# Mutating a nanobody against a transposase helix-turn-helix protein

The target was a bacterial transposase putative helix-turn-helix domain-containing protein: MIRAKKVRLRPTEEQEKQLWQSAGTARWIFNWTLKMQEMNHRFSGKFIANNNLRKHITKMKKRPKYAWLNHVSNNIAKQAVKDACDVYKKWFDGQKSFKG

The binder began as this nanobody, numbered sequentially along its chain: QVQLQESGGGLVQAGGSLTLSCAVSGLTSDNYGVGWFRQAPGKEREFVAAIDLDTDFAYYTDSVKGRFTISRDNAKNTVFLQMNSLKPEDTAVYYCAAADTSRLGFYDYVRGYGYWGQGTQVTVSS

Here is the predicted structure of the unmutated complex.
Amino acid sequence: MIRAKKVRLRPTEEQEKQLWQSAGTARWIFNWTLKMQEMNHRFSGKFIANNNLRKHITKMKKRPKYAWLNHVSNNIAKQAVKDACDVYKKWFDGQKSFKG
Amino acid sequence: QVQLQESGGGLVQAGGSLTLSCAVSGLTSDNYGVGWFRQAPGKEREFVAAIDLDTDFAYYTDSVKGRFTISRDNAKNTVFLQMNSLKPEDTAVYYCAAADTSRLGFYDYVRGYGYWGQGTQVTVSS
Repeated sequence: MIRAKKVRLRPTEEQEKQLWQSAGTARWIFNWTLKMQEMNHRFSGKFIANNNLRKHITKMKKRPKYAWLNHVSNNIAKQAVKDACDVYKKWFDGQKSFKG
Repeated sequence: QVQLQESGGGLVQAGGSLTLSCAVSGLTSDNYGVGWFRQAPGKEREFVAAIDLDTDFAYYTDSVKGRFTISRDNAKNTVFLQMNSLKPEDTAVYYCAAADTSRLGFYDYVRGYGYWGQGTQVTVSS
């Protein structure tokens, strides 16, 4: 009988909820990174280094308002920042080619 | 209606320090960026520093990095620019500006700062 495995499946429902929260958190980090890149590029004409954005996320995790950012691992947050930076850079490079 | 009022400008000797304040009123949310710009006589207005009011992410132009610090007072909706190790090249009219960041998008770009203060003069003597 595998009833012990089904008892552990009730914790699995909580695990599923946590996975969905982590996906939402990663998406927020991705979108926040794009927002900061676009805003800063318009202000200064420069690109923000991935490390500066990641350091700021680490600082935000310490604030009660953003403690929910801890729903993702550091590796997932790092990847979300990198992916957003890569998307922004490709978009920007595509705009130059199309306009030019 | 977003309104901005700068204060704290003045005359200071090179190597000195000065703190500029920008009182911001009329904000409808935390989805704003607030920044400082400066314009020297005969030059174009240039970006100095900005802070995102939602997340406090701050950015600086290279020439002021390490010398200037932008910050805010959450309780008073005031943004500060702490200027240390001032140089004669920092002489300019300093403007505070705000932009609504809730509508930034990839398919176009930031529409620029929509709200500006009147400016405050900073003069750095040799």

All structures and mutation effects here were computed, not measured.

## Asp54Pro

The Asp54Pro variant, assessed against the target, showed a predicted gain in affinity over the starting design. In CDR2, Asp54 had formed a salt bridge with target Lys65 and hydrogen bonds to target Tyr66. Proline kept only the backbone hydrogen bond, and binder Thr101 and Leu104 stopped packing against target Lys35. These losses did not explain the gain, though proline may have stiffened the loop. This variant became the current lead.

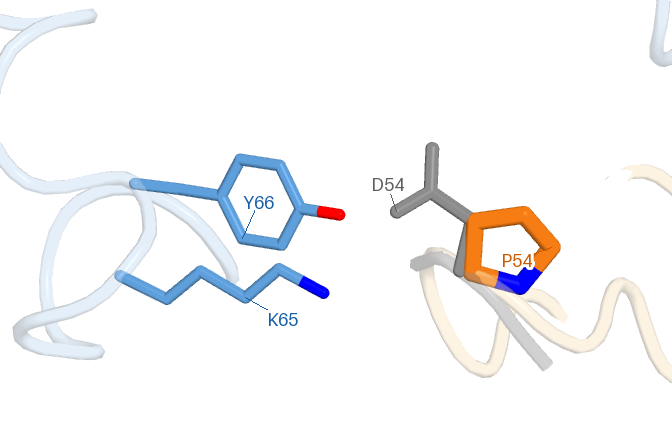
Asp54Pro beside target Lys65 and Tyr66, with the old side chain gray, the new one orange and target residues blue. Only one of the repeated predictions is pictured each time, with dashes for its possible hydrogen bonds; the description keeps to bonds found in a majority of the models.

## Pro54Asp, Tyr59Arg and Tyr107Thr

Relative to the current lead, Pro54Asp, Tyr59Arg and Tyr107Thr made the predicted interaction far stronger. Asp54 recovered its original contacts. Arg59, in CDR2, rested against target Asn40 as tyrosine had, while Thr107, in CDR3, kept a glancing contact with target Trp91 and lost one with Glu38. Binder Ala99 and Thr101 also settled against target Phe43 and Met39, respectively.

Restoring Asp54 simply undid a favorable mutation, so the gain presumably came from Arg59, Thr107 or both. All three mutations were carried forward.

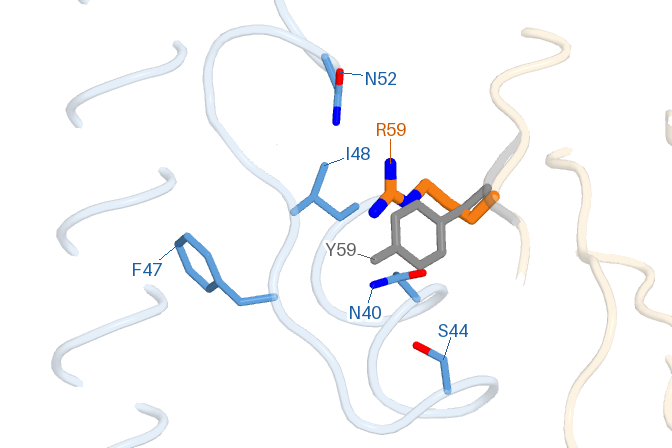
Tyr59Arg with target Asn40, Ser44, Phe47, Ile48 and Asn52.

## Ala97Gln

Once Ala97Gln was made, the binder was expected to grip the target about as tightly as the current lead did. At the base of CDR3, alanine and glutamine both merely grazed target Phe43, so the longer, polar side chain found no new partner. Binder Asp100 lost a backbone hydrogen bond to target Arg42 without evident cost. Ala97 stayed.

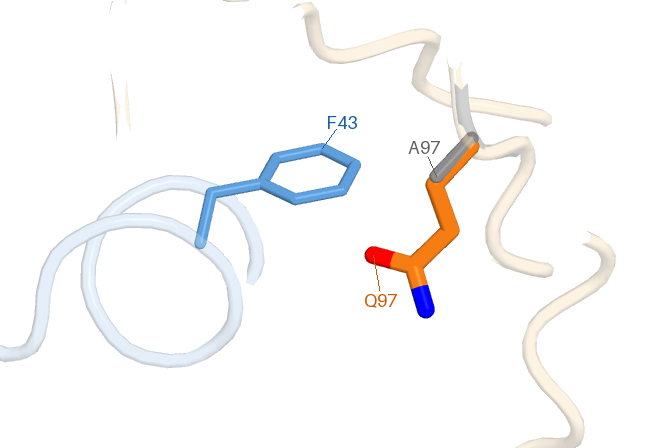
Ala97Gln beside target Phe43.

## Phe106Arg

For Phe106Arg, predicted affinity came out essentially flat. In the current lead, this CDR3 phenylalanine only brushed target Leu34, Glu38, Val87 and Trp91, and arginine brushed Trp91 alone. The ring apparently contributed too little for its replacement by a charged group to matter. The mutation was not kept.

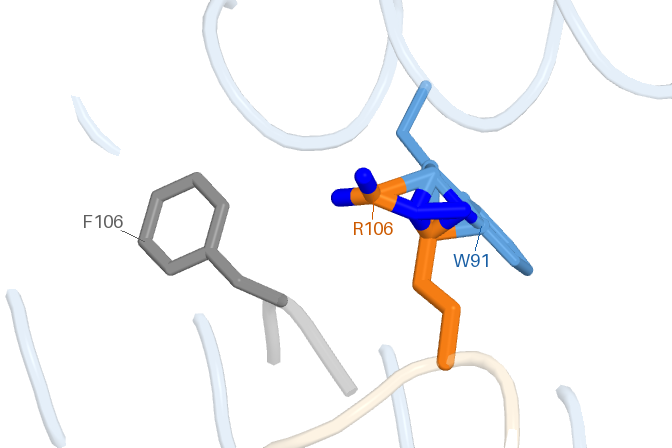
Phe106Arg near target Trp91, with the old binder laid onto the new pose.

## Ala97Pro and Asp108Leu

The computed change in binding for Ala97Pro with Asp108Leu, both in CDR3, was negligible. Proline, like alanine, lay just within reach of target Phe43. Asp108 had no consistent partner, and leucine made only faint contact with target Arg42, probably burying too little of its hydrophobic surface to help. The current lead stood.

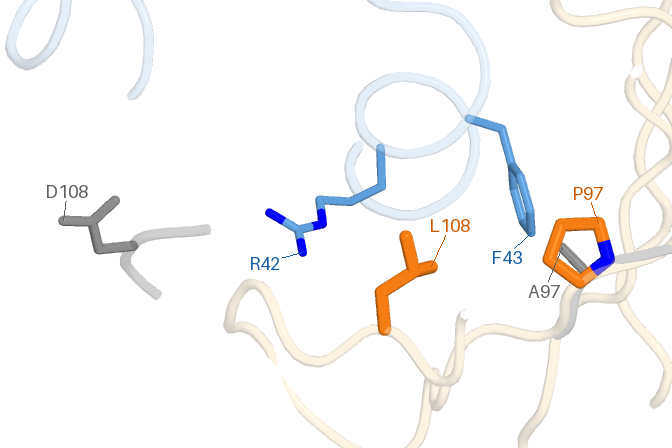
Asp108Leu and Ala97Pro near target Arg42 and Phe43, with the old binder laid onto the new pose.

## Ala99Glu, Leu104Tyr and Tyr109Gln

Modelling Ala99Glu, Leu104Tyr and Tyr109Gln suggested far poorer binding than the current lead's. Before these CDR3 mutations, Ala99 had packed against target Phe43, Leu104 had skimmed target Asn31 and Glu38, and Tyr109 had made no lasting contact. Afterward, the binder could not be placed reliably on the target. Forcing a carboxylate against an aromatic ring was one plausible cause, but no mutation was tested alone. All three were dropped.

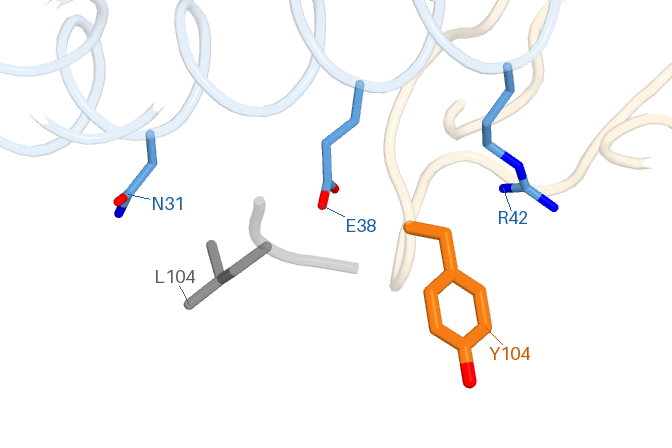
Leu104Tyr near target Asn31, Glu38 and Arg42, with the variant laid onto the earlier design's pose.

## Asp30Tyr, Ile51Tyr and Gly105Ile

The variant carrying Asp30Tyr, Ile51Tyr and Gly105Ile showed a predicted loss in affinity against the current lead. Both before and after, position 30 in CDR1 lacked a stable partner, and position 51 in CDR2 scarcely reached target Met39.

The clearer changes were in CDR3. Gly105's backbone hydrogen bond to target Glu38 gave way to a light touch, and binder Ala99 lost its packing with target Phe43, although binder Phe106 gained packing with target Tyr88. Glycine allows backbone shapes that isoleucine resists, which may have mattered, but the tyrosines could also have contributed. None was retained.

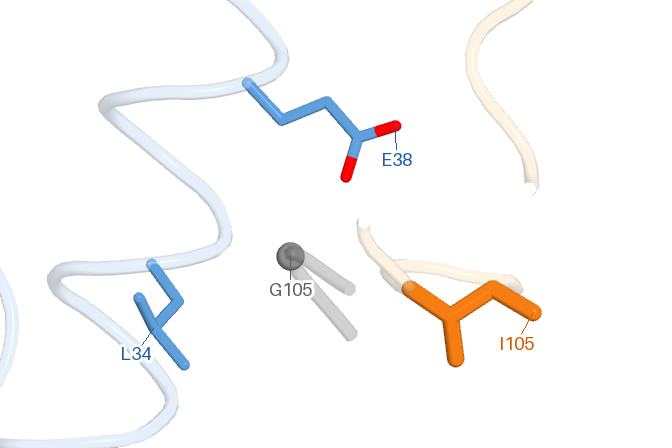
Gly105Ile beside target Leu34 and Glu38.

## Thr55Ile and Ala97Tyr

Relative to the current lead, Thr55Ile with Ala97Tyr made the predicted interaction far weaker. Thr55, in CDR2, had nestled among target Trp28, Trp32, Met60 and Tyr66, hydrogen bonding to Trp32 and, through the backbone, to His56. Ala97 had only grazed target Phe43.

The variant had no dependable binding pose. Isoleucine lacks threonine's hydroxyl and is bulkier, so it may have fitted that pocket badly. Position 97 had tolerated glutamine and proline, but a large ring there remained a possible cause too. The pair was discarded.

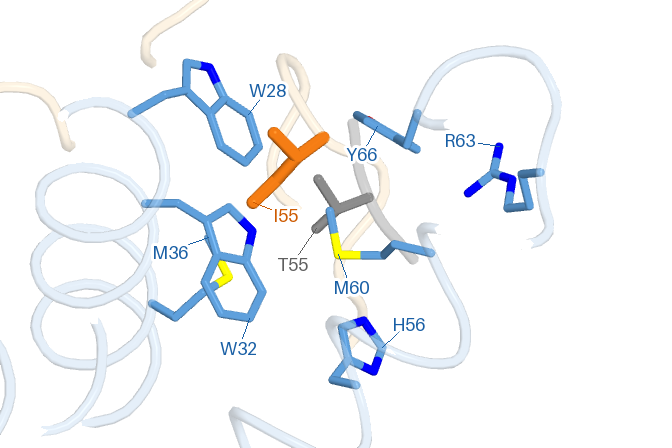
Thr55Ile among target Trp28, Trp32, His56, Met60 and Tyr66.

## Arg59Leu

With Arg59Leu in place, the binder was expected to grip far more loosely than the current lead. Arginine had packed against target Asn40, whereas leucine also reached Met39, Phe43 and Ile48, and binder Phe106 gained packing with target Tyr88.

So wider hydrophobic contact accompanied a worse prediction, and the contacts did not explain why. Arginine's charge or long, flexible reach may have supplied something that leucine, and perhaps the original tyrosine, lacked. Arg59 stayed.

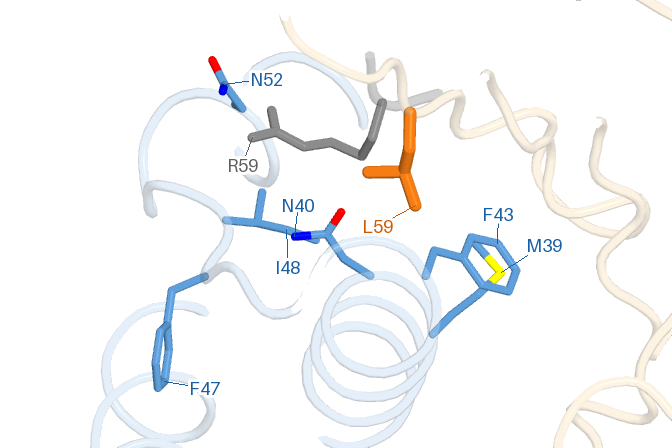
Arg59Leu with target Met39, Asn40, Phe43 and Ile48.

## Asp56Ser

Predicted affinity for Asp56Ser came out about level with the current lead. This CDR2 aspartate had formed a salt bridge with target Arg63, while serine only skimmed that residue and target His56. Binder Phe106 again gained packing with target Tyr88. The salt bridge may have been worth little, as is common when water competes for both charges. Asp56 was retained.

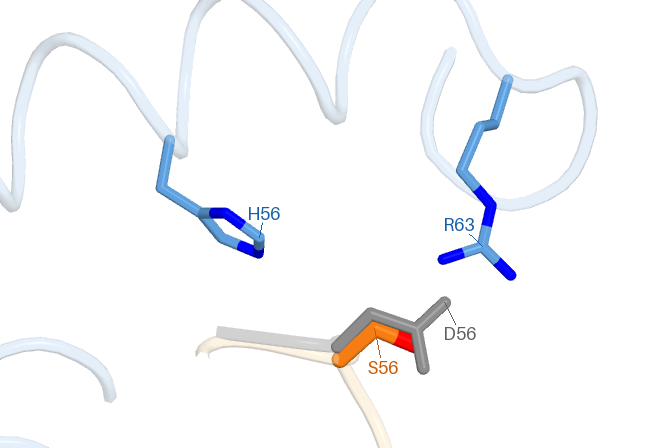
Asp56Ser beside target His56 and Arg63.

## Tyr113Phe

The computed change in binding for Tyr113Phe was close to none. In CDR3, Tyr113 had lain against target Arg42 and hydrogen bonded to its backbone. Without the hydroxyl, the bond vanished and the ring made only marginal contact, while binder Phe106 picked up target Tyr88. That hydrogen bond appeared dispensable, and the current lead was unchanged.

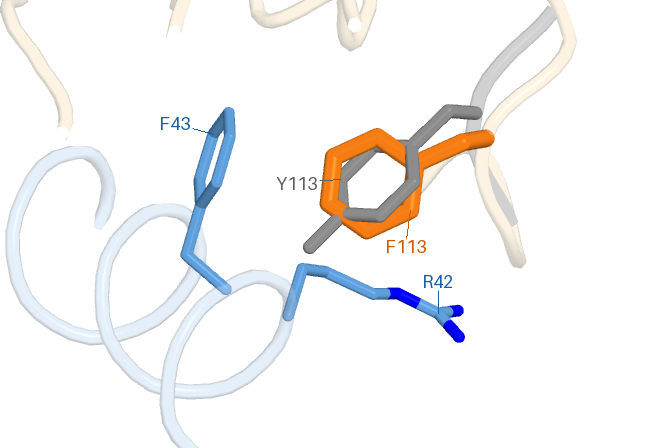
Tyr113Phe beside target Arg42 and Phe43.

## Leu104Arg and Tyr113Ser

Modelling Leu104Arg with Tyr113Ser suggested better binding than the current lead's. Arg104 kept leucine's light contacts with target Asn31 and Glu38 and added one with Leu34, but formed no salt bridge. Ser113 gave up tyrosine's packing against target Arg42 while still making a hydrogen bond to that residue.

Meanwhile, binder Val110 gained packing with target Arg42 and Phe43, plus a backbone-to-backbone hydrogen bond with Arg42. The smaller serine may have let CDR3 settle closer, and arginine may have suited the nearby acidic Glu38, but their effects could not be separated. This variant became the current lead.

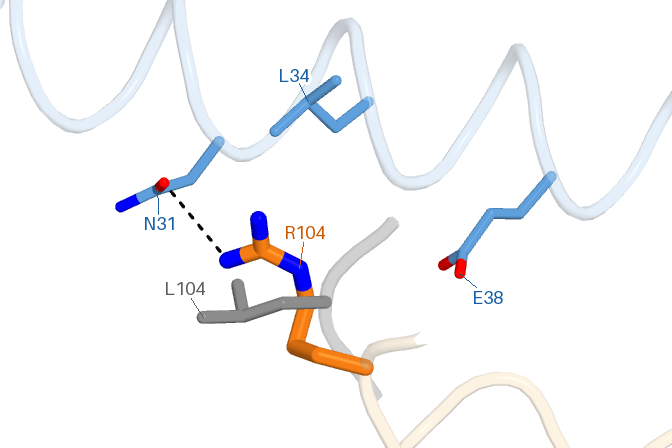
Leu104Arg near target Asn31, Leu34 and Glu38.

## Asn31Ile

The Asn31Ile variant showed essentially no change in predicted affinity. The binder's Asn31, in CDR1, had hydrogen bonded to target Lys35, whereas isoleucine found no regular partner. Binder Tyr32 took over packing against target Lys35 and Met39 from binder Thr101 and added a hydrogen bond to target Arg42, possibly offsetting the loss. The mutation was not adopted.

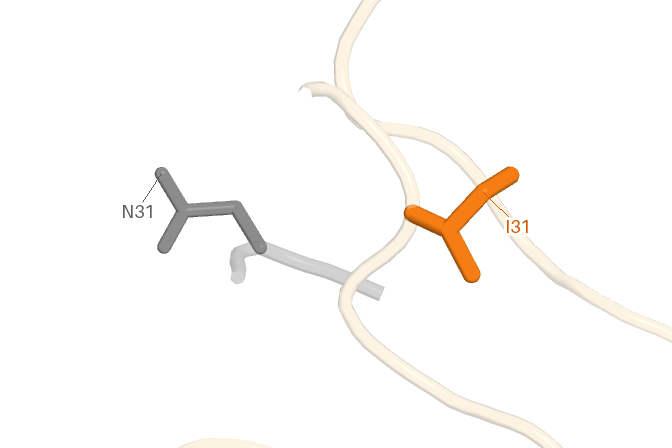
Asn31Ile, with the old binder laid onto the new pose and no target residue close enough to draw.

## Ala99Ile

Relative to the current lead, Ala99Ile made the predicted interaction neither clearly stronger nor weaker. Alanine had packed against target Phe43, and isoleucine extended that contact to Met39 and Arg42. This CDR3 site evidently had room for a larger hydrophobic group but did not reward it. Ala99 stayed.

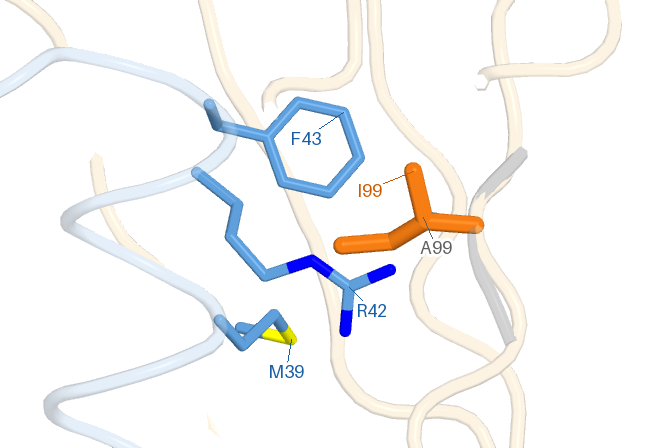
Ala99Ile with target Met39, Arg42 and Phe43.

## Phe57Ile, Ala99Gln and Phe106Val

Once Phe57Ile, Ala99Gln and Phe106Val were made, the binder was expected to hold the target far more loosely than the current lead did. Phe57, in CDR2, had fitted among target Trp32, Met36, Ile48, Leu53 and His56. Isoleucine packed only against Met36, His56 and Met60, and binder positions 55 and 57 both lost their backbone hydrogen bonds to target His56.

Gln99 kept target Phe43 and added Arg42. Phe106, by now packed against target Glu38, Tyr88 and Trp91, gave way to a valine that hardly reached Glu38 and Trp91. Losing the ring at 57 seemed a likely cause, though it was not isolated. The variant was set aside.

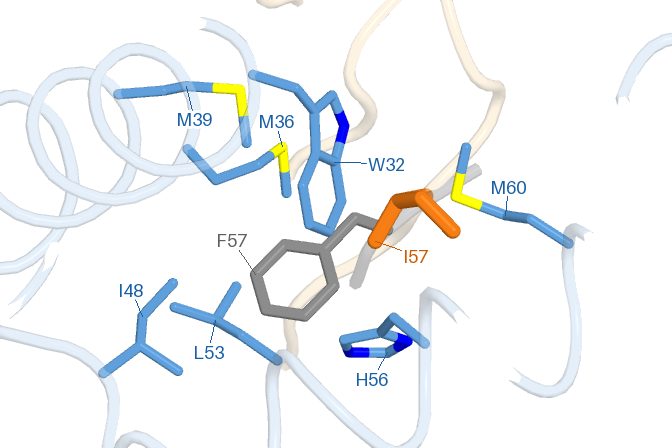
Phe57Ile among target Trp32, Met36, Ile48, Leu53, His56 and Met60.

## Phe57Ile and Gly105Leu

For Phe57Ile with Gly105Leu, predicted affinity was sharply down from the current lead. Ile57 again gained target Met60 but lost packing with Trp32, Ile48 and Leu53 and the backbone bond to His56. Leu105 lost glycine's backbone bond to target Glu38, and binder Thr55 lost its hydrogen bonds to target Trp32 and His56.

As in the previous variant, binder Asp52 and Asp54 formed salt bridges with target Lys35, without rescuing the prediction. The repeated pattern pointed toward Phe57Ile, although Gly105Leu may have added to the damage. Neither was kept.

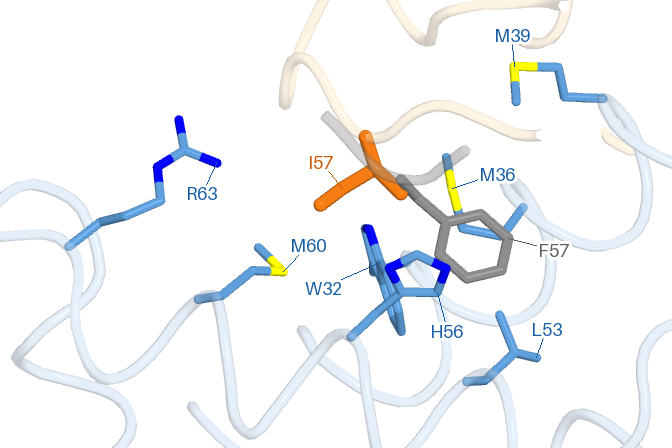
Phe57Ile with target Trp32, Met36, Leu53, His56 and Met60.

## The final design and what the predictions favored

The best design overall carried Tyr59Arg, Leu104Arg, Tyr107Thr and Tyr113Ser. Its interface was modelled with confidence, and its predicted binding was far better than the starting nanobody's.

Its sequence was: QVQLQESGGGLVQAGGSLTLSCAVSGLTSDNYGVGWFRQAPGKEREFVAAIDLDTDFARYTDSVKGRFTISRDNAKNTVFLQMNSLKPEDTAVYYCAAADTSRRGFTDYVRGSGYWGQGTQVTVSS

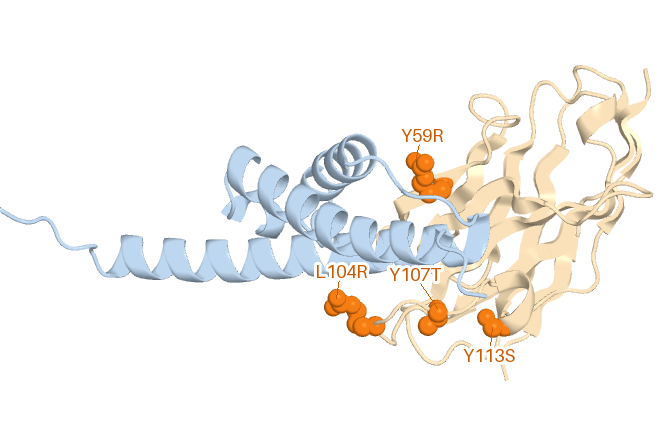
The whole final complex, with the target pale blue, the binder pale orange and side chains that differ from the start as orange spheres.

The predictions favored a binder anchored through CDR2, with an aromatic ring at 57 and a small, hydroxyl-bearing threonine at 55 against the largely hydrophobic surface around target Trp32. Both preferences were inferred from combined mutations. The clearest single preference was at 59, where arginine far outperformed leucine beside target Asn40.

Around target Phe43, the favored design placed nonpolar side chains: framework Phe37 and Phe47, with Ala50 and Ala99. Its CDR3 relied heavily on backbone hydrogen bonds, from Gly105 to target Glu38 and from Asp100, Asp108 and Val110 to target Arg42. In that loop, arginine at 104 and a small, polar serine at 113 were favored as a pair.

The predictions argued against leucine at 59 and, less conclusively, against isoleucine at 55 or 57, glutamate or glutamine at 99, and bulky residues at 105. Extra hydrophobic contact alone brought no predicted reward. The favored binder kept its CDR2 anchor intact and its CDR3 backbone close against the target helix bearing Glu38 and Arg42.